The target was a DUF4129 domain-containing protein.

Target sequence: MTSTEAAAIALQDNAALWSAGEISASEVVDAACDALVAGLDTPALRILAARTRAEADYDVYDLLPPALEELGLTFHPAAGEAAQEAVVRALARRMLAGDLKPRELTFRIHQRYGHELPLTEWLAELDDEYDVLEYGDRTVDQVDAEVTAEARRLAAHPRVPPPPG

Starting binder sequence: MDEEEEIEELVKRLLELAAKDESDDQLKQAIRGFLNFYEDGEDDDDIERLLRFLKKAEEENKKNPTASRVLDLIRKILEARMEYRKERRRR

A model of the two together, with the target as the first chain:
């Protein structure tokens, strides 16, 4: 994955997280700045990246879709299955990058979706496993490893390019 | 002037990070800190003075491609900020 491709995916992830209320508008502006630093320099992206922290709360809603469209990226502003999947993948990638601990991922997923979203059912079950570690024969490291494996599966879809061949 | 001294120190910090070829994370954080230095309510004369300072700094550092690119990027972002605010006032 190229540096520009990684920056574009990060912007897309932060857009989903922002729309879901997980991060601030300023974090979206920061991701737009990071994309420019990585070499993505398009007109709407530049305008988005230029917002101050105070302007972000008012302006991101209107500025974000054109910036993502310029980059060929997906944005799902309405609640629904596609938006939920985007949030789940964004959180999984945050954990894999070290920005979120495995137990924090399972906790947020379980709190947000319970056991009601099939996509995240296994993560919700793993969150329950953390709560019973002292009564079983599993360690925190073993549960962390299973969370990490599931996060890799979730992060692989759908913006990961197919393998050659 | 305190504001002018702060701008000079921030530019100096950016140039130091660019010269060290530090990790992208440290450079990204410094760029974002610089862009957040200007807050709502700064007048256009202050921004135009900053843009002139950045253009001069870019010329003085043209032998360092990383420093020149970073200063150019910051200048272009600040120019976009000014243009957007002017268009908002006209709407």
């Amino acid at each position: 994955m190229t540096s520009t491709e990684a920056a574009a995916i990060a912007l897309q992830d932060n857009a989903a997280l922002w729309s879901a209320g997980e991060i601030s508008a300023s974090e979206v502006v920061d991701a737009a700045c990071d994309a420019l630093v990585a070499g993505l320099d398009t007109p709407a992206l530049r305008i988005l990246a230029a917002r101050t922290r105070a302007e972000a709360d008012y302006d991101v809603y209107d500025l974000l879709p054109p910036a993502l469209e310029e980059l060929g990226l997906t944005f799902h502003p309405a609640a629904g299955e596609a938006a939920q999947e985007a949030v789940v993948r964004a959180l999984a990638r945050r954990m894999l990058a070290g920005d979120l601990k495995p137990r924090e991922l399972t906790f947020r997923i379980h709190q947000r979706y319970g056991h009601e979203l099939p996509l995240t059912e296994w993560l919700a079950e793993l969150d329950d496993e953390y709560d019973v570690l002292e009564y079983g024969d599993r360690t925190v490291d073993q549960v962390d490893a299973e969370v990490t494996a599931e996060a890799r599966r979730l992060a692989a879809h759908p913006r990961v390019p197919p393998p050659p061949g | 002037m305190d504001e002018e001294e702060e701008i000079e120190e921030l530019v100096k910090r950016l140039l130091e990070l660019a010269a060290k070829d530090e990790s992208d994370d440290q450079l990204k954080q410094a760029i974002r800190g610089f862009l957040n230095f200007y807050e709502d309510g700064e007048d256009d004369d202050d921004i135009e003075r900053l843009l002139r300072f950045l253009k001069k700094a870019e010329e003085e550092n043209k032998k360092n491609p990383t420093a020149s690119r970073v200063l150019d990027l910051i200048r272009k972002i600040l120019e976009a900020r000014m243009e957007y605010r002017k268009e908002r006032r006209r709407r």

All structures and outcomes described here are model predictions, and none was measured in an experiment.

## Step 1: L73->F

The first change was L73->F, in helix 4 of the binder, where the leucine packed against the target's L36 and V37. Applied to the starting design, it yielded a looser predicted binder.

The model could no longer place the binder on the target with confidence, so there were no new contacts to read. Phenylalanine is hydrophobic like leucine, but its large, rigid ring may not have fit here. The starting design remained the baseline, the best design so far.

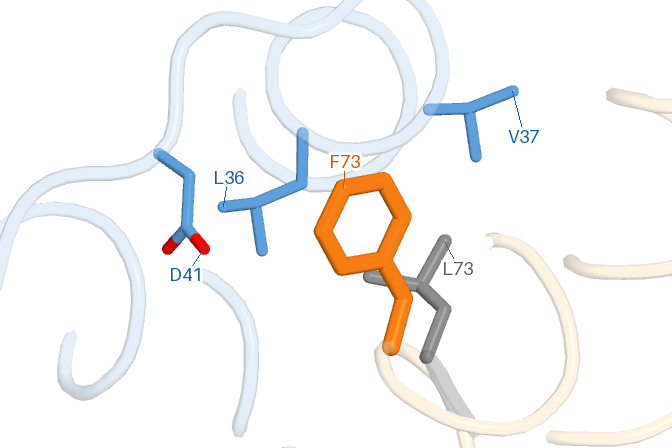
Close-up of L73->F with target residues L36, V37 and D41, showing the old side chain in gray, the new one in orange and the target's residues in blue. Only one of the repeated predictions is pictured each time, with dashes for its possible hydrogen bonds; the text follows the consensus of the predictions, so the two can differ.

## Step 2: L73->V

L73->V put a shorter, branched side chain in place of the same leucine, facing the target's L36 and V37. In the predictions, this variant looked like a better binder than the baseline.

Valine kept both packing partners. Taken with the phenylalanine result, this suggested a tight space where a compact hydrophobic residue let the helix sit more comfortably. The change was carried forward.

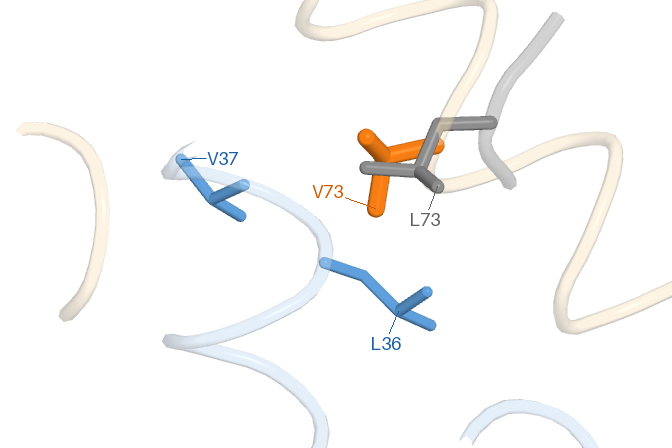
Close-up of L73->V with target residues L36 and V37.

## Step 3: K76->L

K76->L replaced a helix 4 lysine with mixed interactions: it formed a salt bridge with the target's D41, but also packed against the target's R46, bringing two positive charges close together. In simulations of the complex, the variant was predicted to bind more favorably than the baseline.

Leucine still packed against R46, and the binder's R69 gained packing against the target's V37. Relief from charge repulsion probably outweighed the lost salt bridge, and the hydrocarbon stem of an arginine is a reasonable partner for leucine. This became the new baseline.

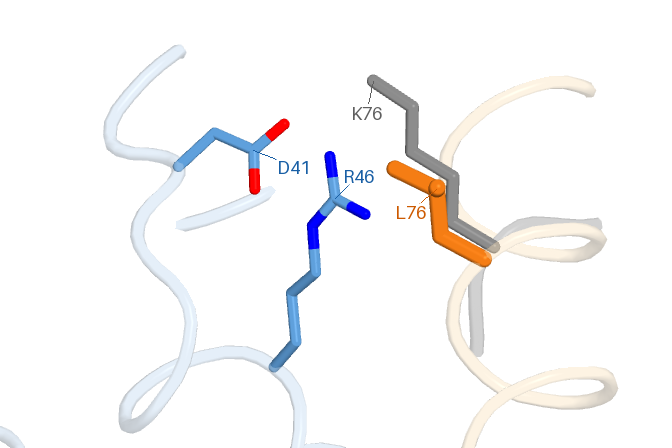
Close-up of K76->L with target residues D41 and R46.

## Step 4: L35->D/R85->F

In L35->D/R85->F, the helix 2 leucine had only grazed the target's C33, and the helix 4 arginine had no lasting target contact. Modeling suggested that the binder lost a great deal of affinity.

D35 brushed the target's V29, C33, A49, R51 and T52, while F85 made no stable contact. The binder's I77 lost its packing on C33 and A49, and its E39 no longer packed on the target's R53. Its R81 gained a salt bridge to the target's E55 but came close to the like charge of R51. A carboxylate beside a largely nonpolar patch was a plausible cause, though neither change was tested alone. Both were dropped.

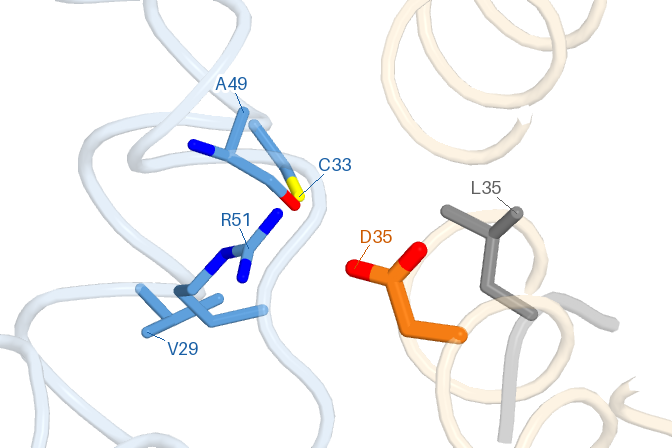
Close-up of L35->D with target residues V29, C33, A49 and R51.

## Step 5: E87->R

E87->R reversed the charge of a helix 4 residue that had no regular contact with the target. When assessed computationally, the binder performed like the baseline.

The arginine found no partner either, which probably explained why the charge made so little difference. The change was not kept.

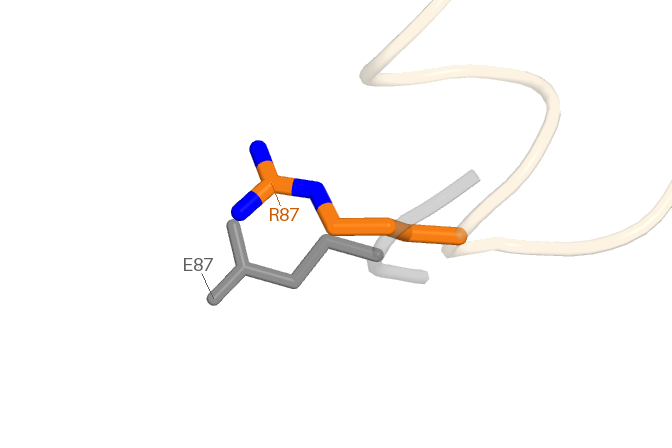
Close-up of E87->R, with no target residue near enough to be drawn.

## Step 6: R81->A

R81->A trimmed a helix 4 arginine that hydrogen-bonded to the backbone of the target's A50 and packed against A50 and T52. As modeled, the mutant looked like a large step backward.

Alanine only skimmed A50 and R51. The binder's A80 gained packing on the target's R46, but its N36 and E39 lost interactions with the target's R53, and its R69 stopped packing on V37. Losses this widespread suggested that the arginine helped hold the whole binder in position. R81 was retained.

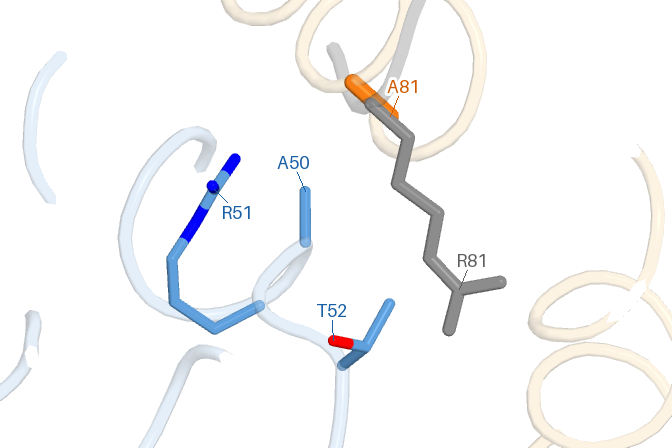
Close-up of R81->A with target residues A50, R51 and T52.

## Step 7: Y84->W

Y84->W enlarged an aromatic residue in helix 4 that lay against the target's R51. It yielded a binder predicted to be equivalent to the baseline.

Tryptophan kept the R51 contact and also reached the target's I47. Either ring can lie along an arginine side chain, and the added contact apparently brought no net benefit. The baseline kept its tyrosine.

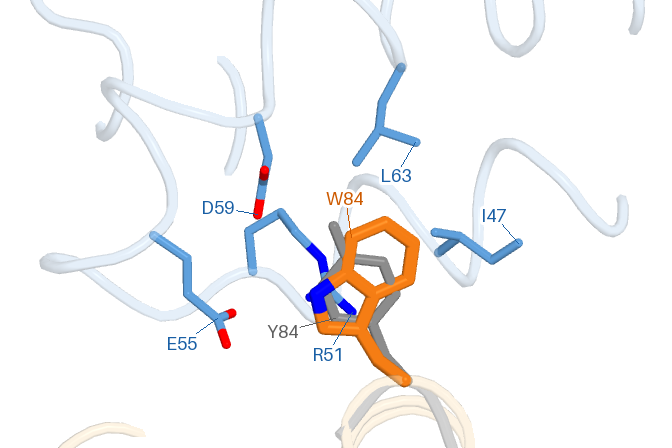
Close-up of Y84->W with target residues I47, R51, E55, D59 and L63.

## Step 8: I31->L/R81->L

I31->L/R81->L altered a helix 2 isoleucine in light contact with the target's C33 and V37, along with the arginine that engaged the target's A50 and T52. The modeled variant looked like a much worse binder than the baseline.

No reliable binding pose emerged. Leucine at 81 could not supply the side-chain hydrogen bond to A50, which fit the alanine result, but a contribution from I31->L could not be excluded. Neither change was kept.

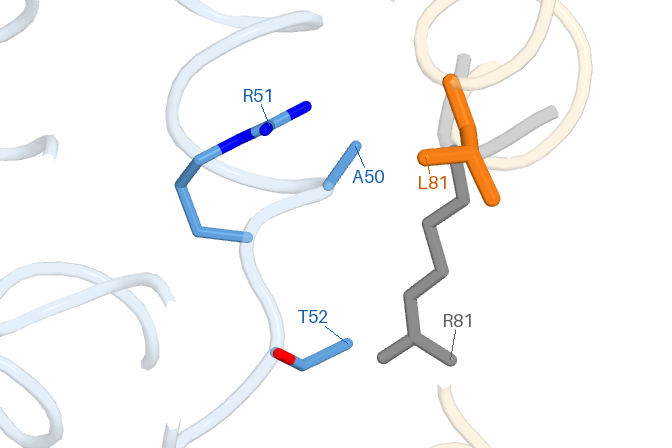
Close-up of R81->L with target residues A50, R51 and T52.

## Step 9: D40->L/R69->S

D40->L/R69->S changed a binder loop aspartate that had no persistent target contact and a helix 4 arginine that packed against the target's V37. In simulations, the variant's predicted binding was far less favorable than the baseline's.

Neither new residue held a contact with the target, and the binder's I77 lost its packing on the target's A49. Serine was probably too short to reach V37, but this step alone could not show which change caused the decline. The pair was discarded.

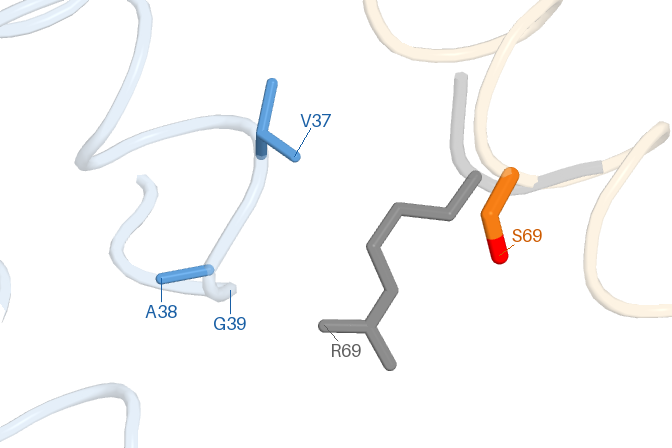
Close-up of R69->S with target residues V37, A38 and G39.

## Step 10: D40->L

Next came D40->L alone, replacing the loop aspartate that stayed clear of the target. Modeling indicated a large loss of affinity.

Leucine also stayed clear, yet the binder's E39 lost packing on the target's R53, and its I77 lost packing on C33. Direct contacts at position 40 did not explain this; the aspartate may have helped shape the loop that presents E39. Because this change was so costly by itself, the previous result could not be pinned on R69->S. D40 stayed.

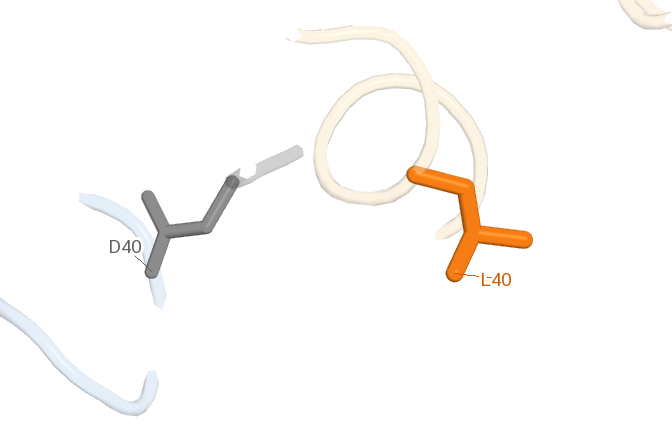
Close-up of D40->L, with the old binder laid onto the new pose and no target residue near enough to be drawn.

## Step 11: R81->Q

R81->Q put a shorter, neutral, polar residue in place of the arginine that bonded to the target's A50 backbone and packed on A50 and T52. In the computed assessment, the binder fell far short of the baseline.

Glutamine hydrogen-bonded to the target's R51 instead and kept none of the arginine's contacts. The binder also lost the salt bridge from its E39 to the target's R53 and the packing of its I77 on C33. A hydrogen bond to a different partner was apparently no substitute, and the change was dropped.

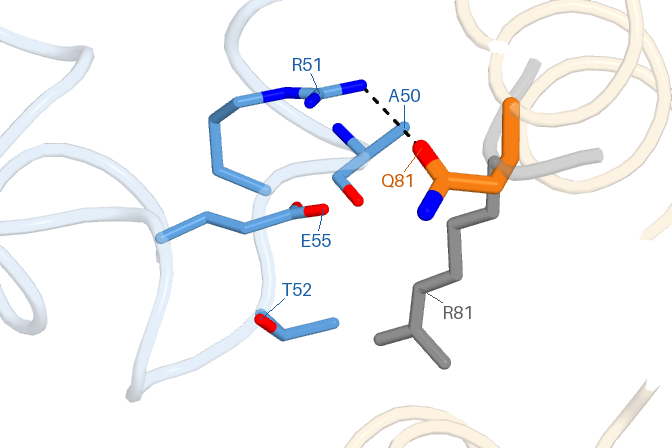
Close-up of R81->Q with target residues A50, R51, T52 and E55.

## Step 12: I77->R

I77->R changed a helix 4 isoleucine nestled against the target's C33, L36, A49 and A50. Judged by the predictions, the mutant was a major setback.

The model could not settle on a trustworthy complex. A long, charged side chain in this nonpolar patch would probably have been crowded and deprived of water, with little to compensate. The baseline kept I77.

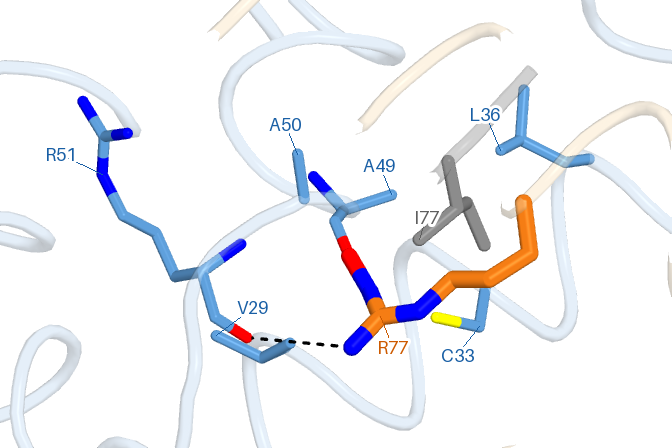
Close-up of I77->R with target residues V29, C33, L36, A49, A50 and R51.

## Step 13: R32->K/D46->V

R32->K/D46->V changed a helix 2 arginine that packed on the target's D30 and formed a salt bridge with its D34, plus an aspartate in the binder's helix 3 with no sustained target contact. Together they yielded a tighter predicted binder.

K32 still packed on D30 and now made its salt bridge there instead of with D34, while V46 remained off the interface. Lysine may have suited the geometry of this acidic patch, or valine may have acted through the binder's own fold. The credit could not be divided, and both changes entered the baseline.

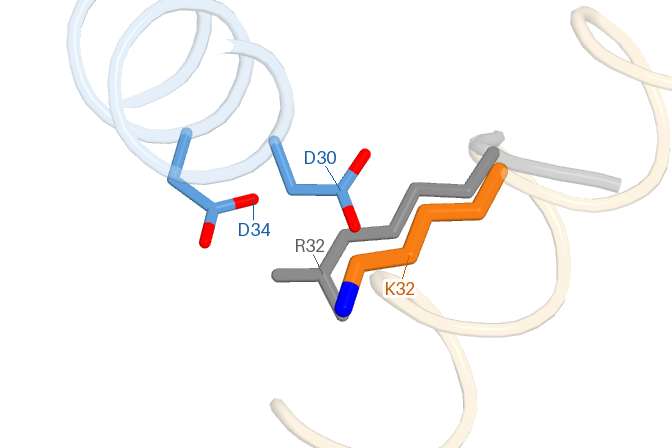
Close-up of R32->K with target residues D30 and D34.

## Step 14: K28->V

K28->V replaced a helix 2 lysine that rested against the target's D34. In the model, this variant looked like a far worse binder than the baseline.

Valine packed on both D34 and V37, but the binder's N36 and E39 lost packing on the target's R53, and E39 lost its hydrogen bond to that residue's backbone. The change removed a positive charge beside an acidic residue and introduced a poorer helix former, either of which might have shifted helix 2. It was not kept.

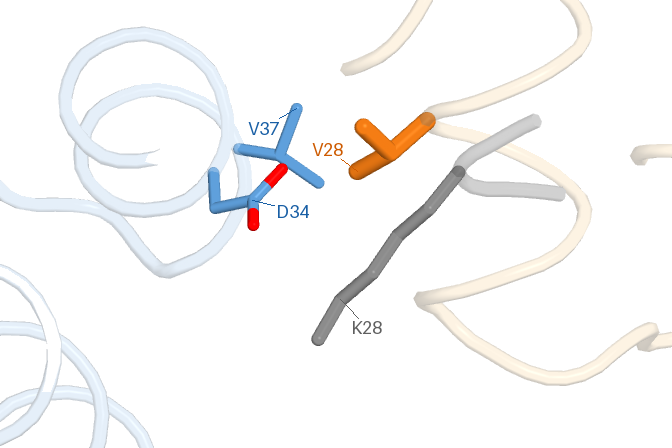
Close-up of K28->V with target residues D34 and V37.

## Step 15: R81->M

R81->M substituted a long, flexible, nonpolar side chain for the arginine at the target's A50 and T52. The simulated variant was predicted to bind much less favorably than the baseline.

Methionine made only glancing contact with A50 and R51. The binder's R69 moved its hydrogen bond from the backbone of the target's L36 to that of V37, while the binder's N36 lost packing on R53 and its I77 on C33. Length without arginine's charged, hydrogen-bonding tip seemed insufficient, so the baseline stood.

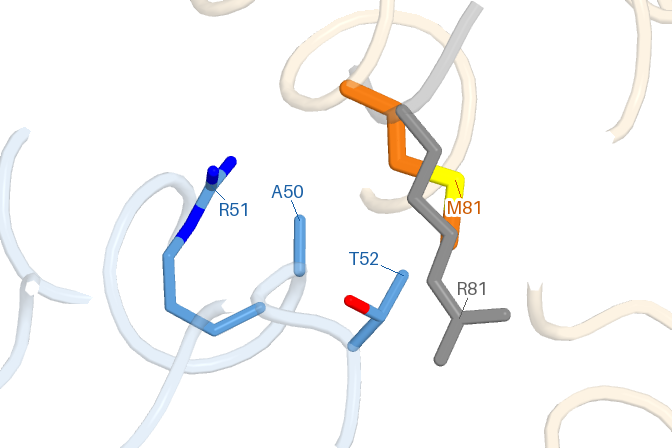
Close-up of R81->M with target residues A50, R51 and T52.

## Step 16: D24->P/R81->A

D24->P/R81->A changed a helix 2 aspartate with no stable target contact, together with the arginine bonded to the target's A50 backbone. Modeling suggested that affinity fell sharply.

P24 did not engage the target, and A81 again hardly reached A50 and R51. The binder's K28 gained packing on the target's D30 and a salt bridge with D34, and its A80 packed on R46, but its N36 and E39 lost contacts with R53. This resembled R81->A alone, leaving the proline's own effect unclear. Both changes were dropped.

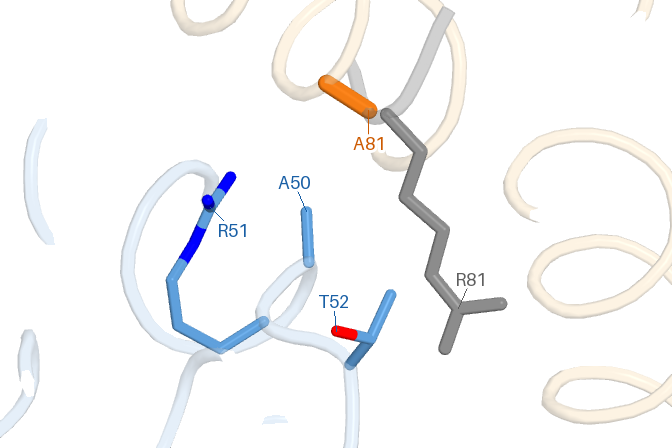
Close-up of R81->A with target residues A50, R51 and T52.

## Step 17: A80->G

A80->G removed the methyl group of a helix 4 alanine that lightly touched the target's A50. Assessed in the model, the binder underperformed the baseline by a wide margin.

Glycine sat at the fringe of A50 and R51, and the binder's N36 lost its packing on the target's R53. These small contact differences hardly explained the result. Glycine's flexibility may have weakened the helix between the binder's I77 and R81. Alanine was retained.

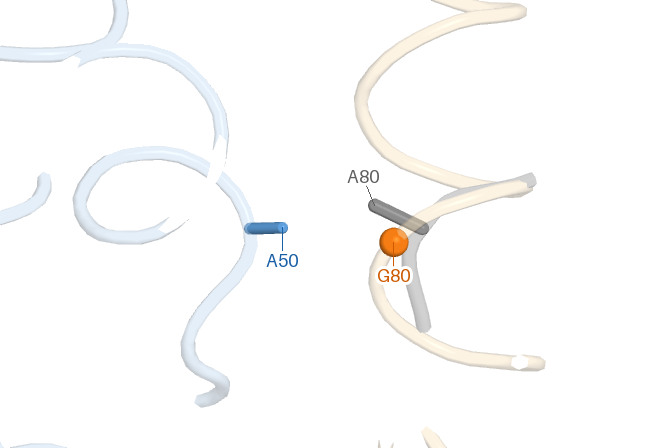
Close-up of A80->G with target residue A50.

## Step 18: K28->V/R81->A

K28->V/R81->A replaced both the lysine against the target's D34 and the arginine against its A50 and T52. The predictions made this mutant look like a substantial step backward.

V28 packed on D34, while A81 made only faint contact with A50 and R51. The binder gained packing from A80 to the target's R46, a hydrogen bond from Y84 to D59 and a salt bridge from R88 to E55. However, its N36 and E39 again lost contacts with the target's R53. Each change had fared poorly alone, and the new contacts apparently could not compensate. The baseline was unchanged.

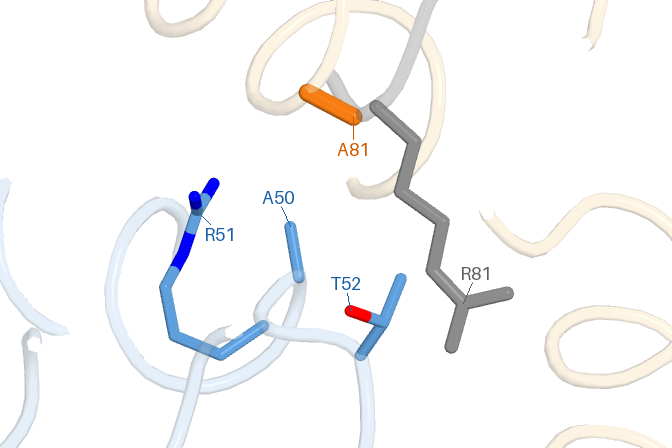
Close-up of R81->A with target residues A50, R51 and T52.

## The final design

The best design came from step 13 and carried R32->K/D46->V/L73->V/K76->L. It was predicted to bind far better than the starting design, with a confidently modeled interface.

Final binder sequence: MDEEEEIEELVKRLLELAAKDESDDQLKQAIKGFLNFYEDGEDDDVIERLLRFLKKAEEENKKNPTASRVLDVIRLILEARMEYRKERRRR

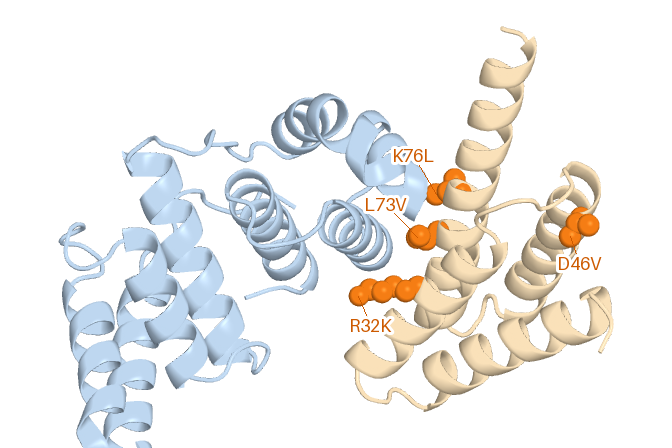
The whole final complex, with the target in pale blue, the binder in pale orange and the side chains that differ from the start as orange spheres.

## What this target wants from a binder

Along the binder's helix 4, the predictions favored well-fitted hydrophobic residues: a compact valine at 73 against the target's L36 and V37, isoleucine at 77 against C33, L36, A49 and A50, and an uncharged leucine at 76 beside R46. They strongly favored arginine at 81, which bonded to the target's A50 backbone and had no successful substitute. Tyrosine and tryptophan served about equally at 84, against the target's R51. The binder's R69 contacted the target's L36, V37 and D41, though its importance was never isolated.

On helix 2 and the following loop, the favored design placed lysines at 28 and 32 against the target's acidic D34 and D30, with the binder's N36 and E39 engaging the target's R53. Contacts with R53 weakened in many of the poorest variants, even when the change lay elsewhere.

The predictions argued against a bulky ring at binder position 73, a positive charge at 76 or 77, glycine at 80, valine at 28 and leucine in place of the loop's D40. They also cautioned against judging a change by its local contacts alone, since added contacts did not ensure better predicted binding and a residue that never engaged the target could still matter.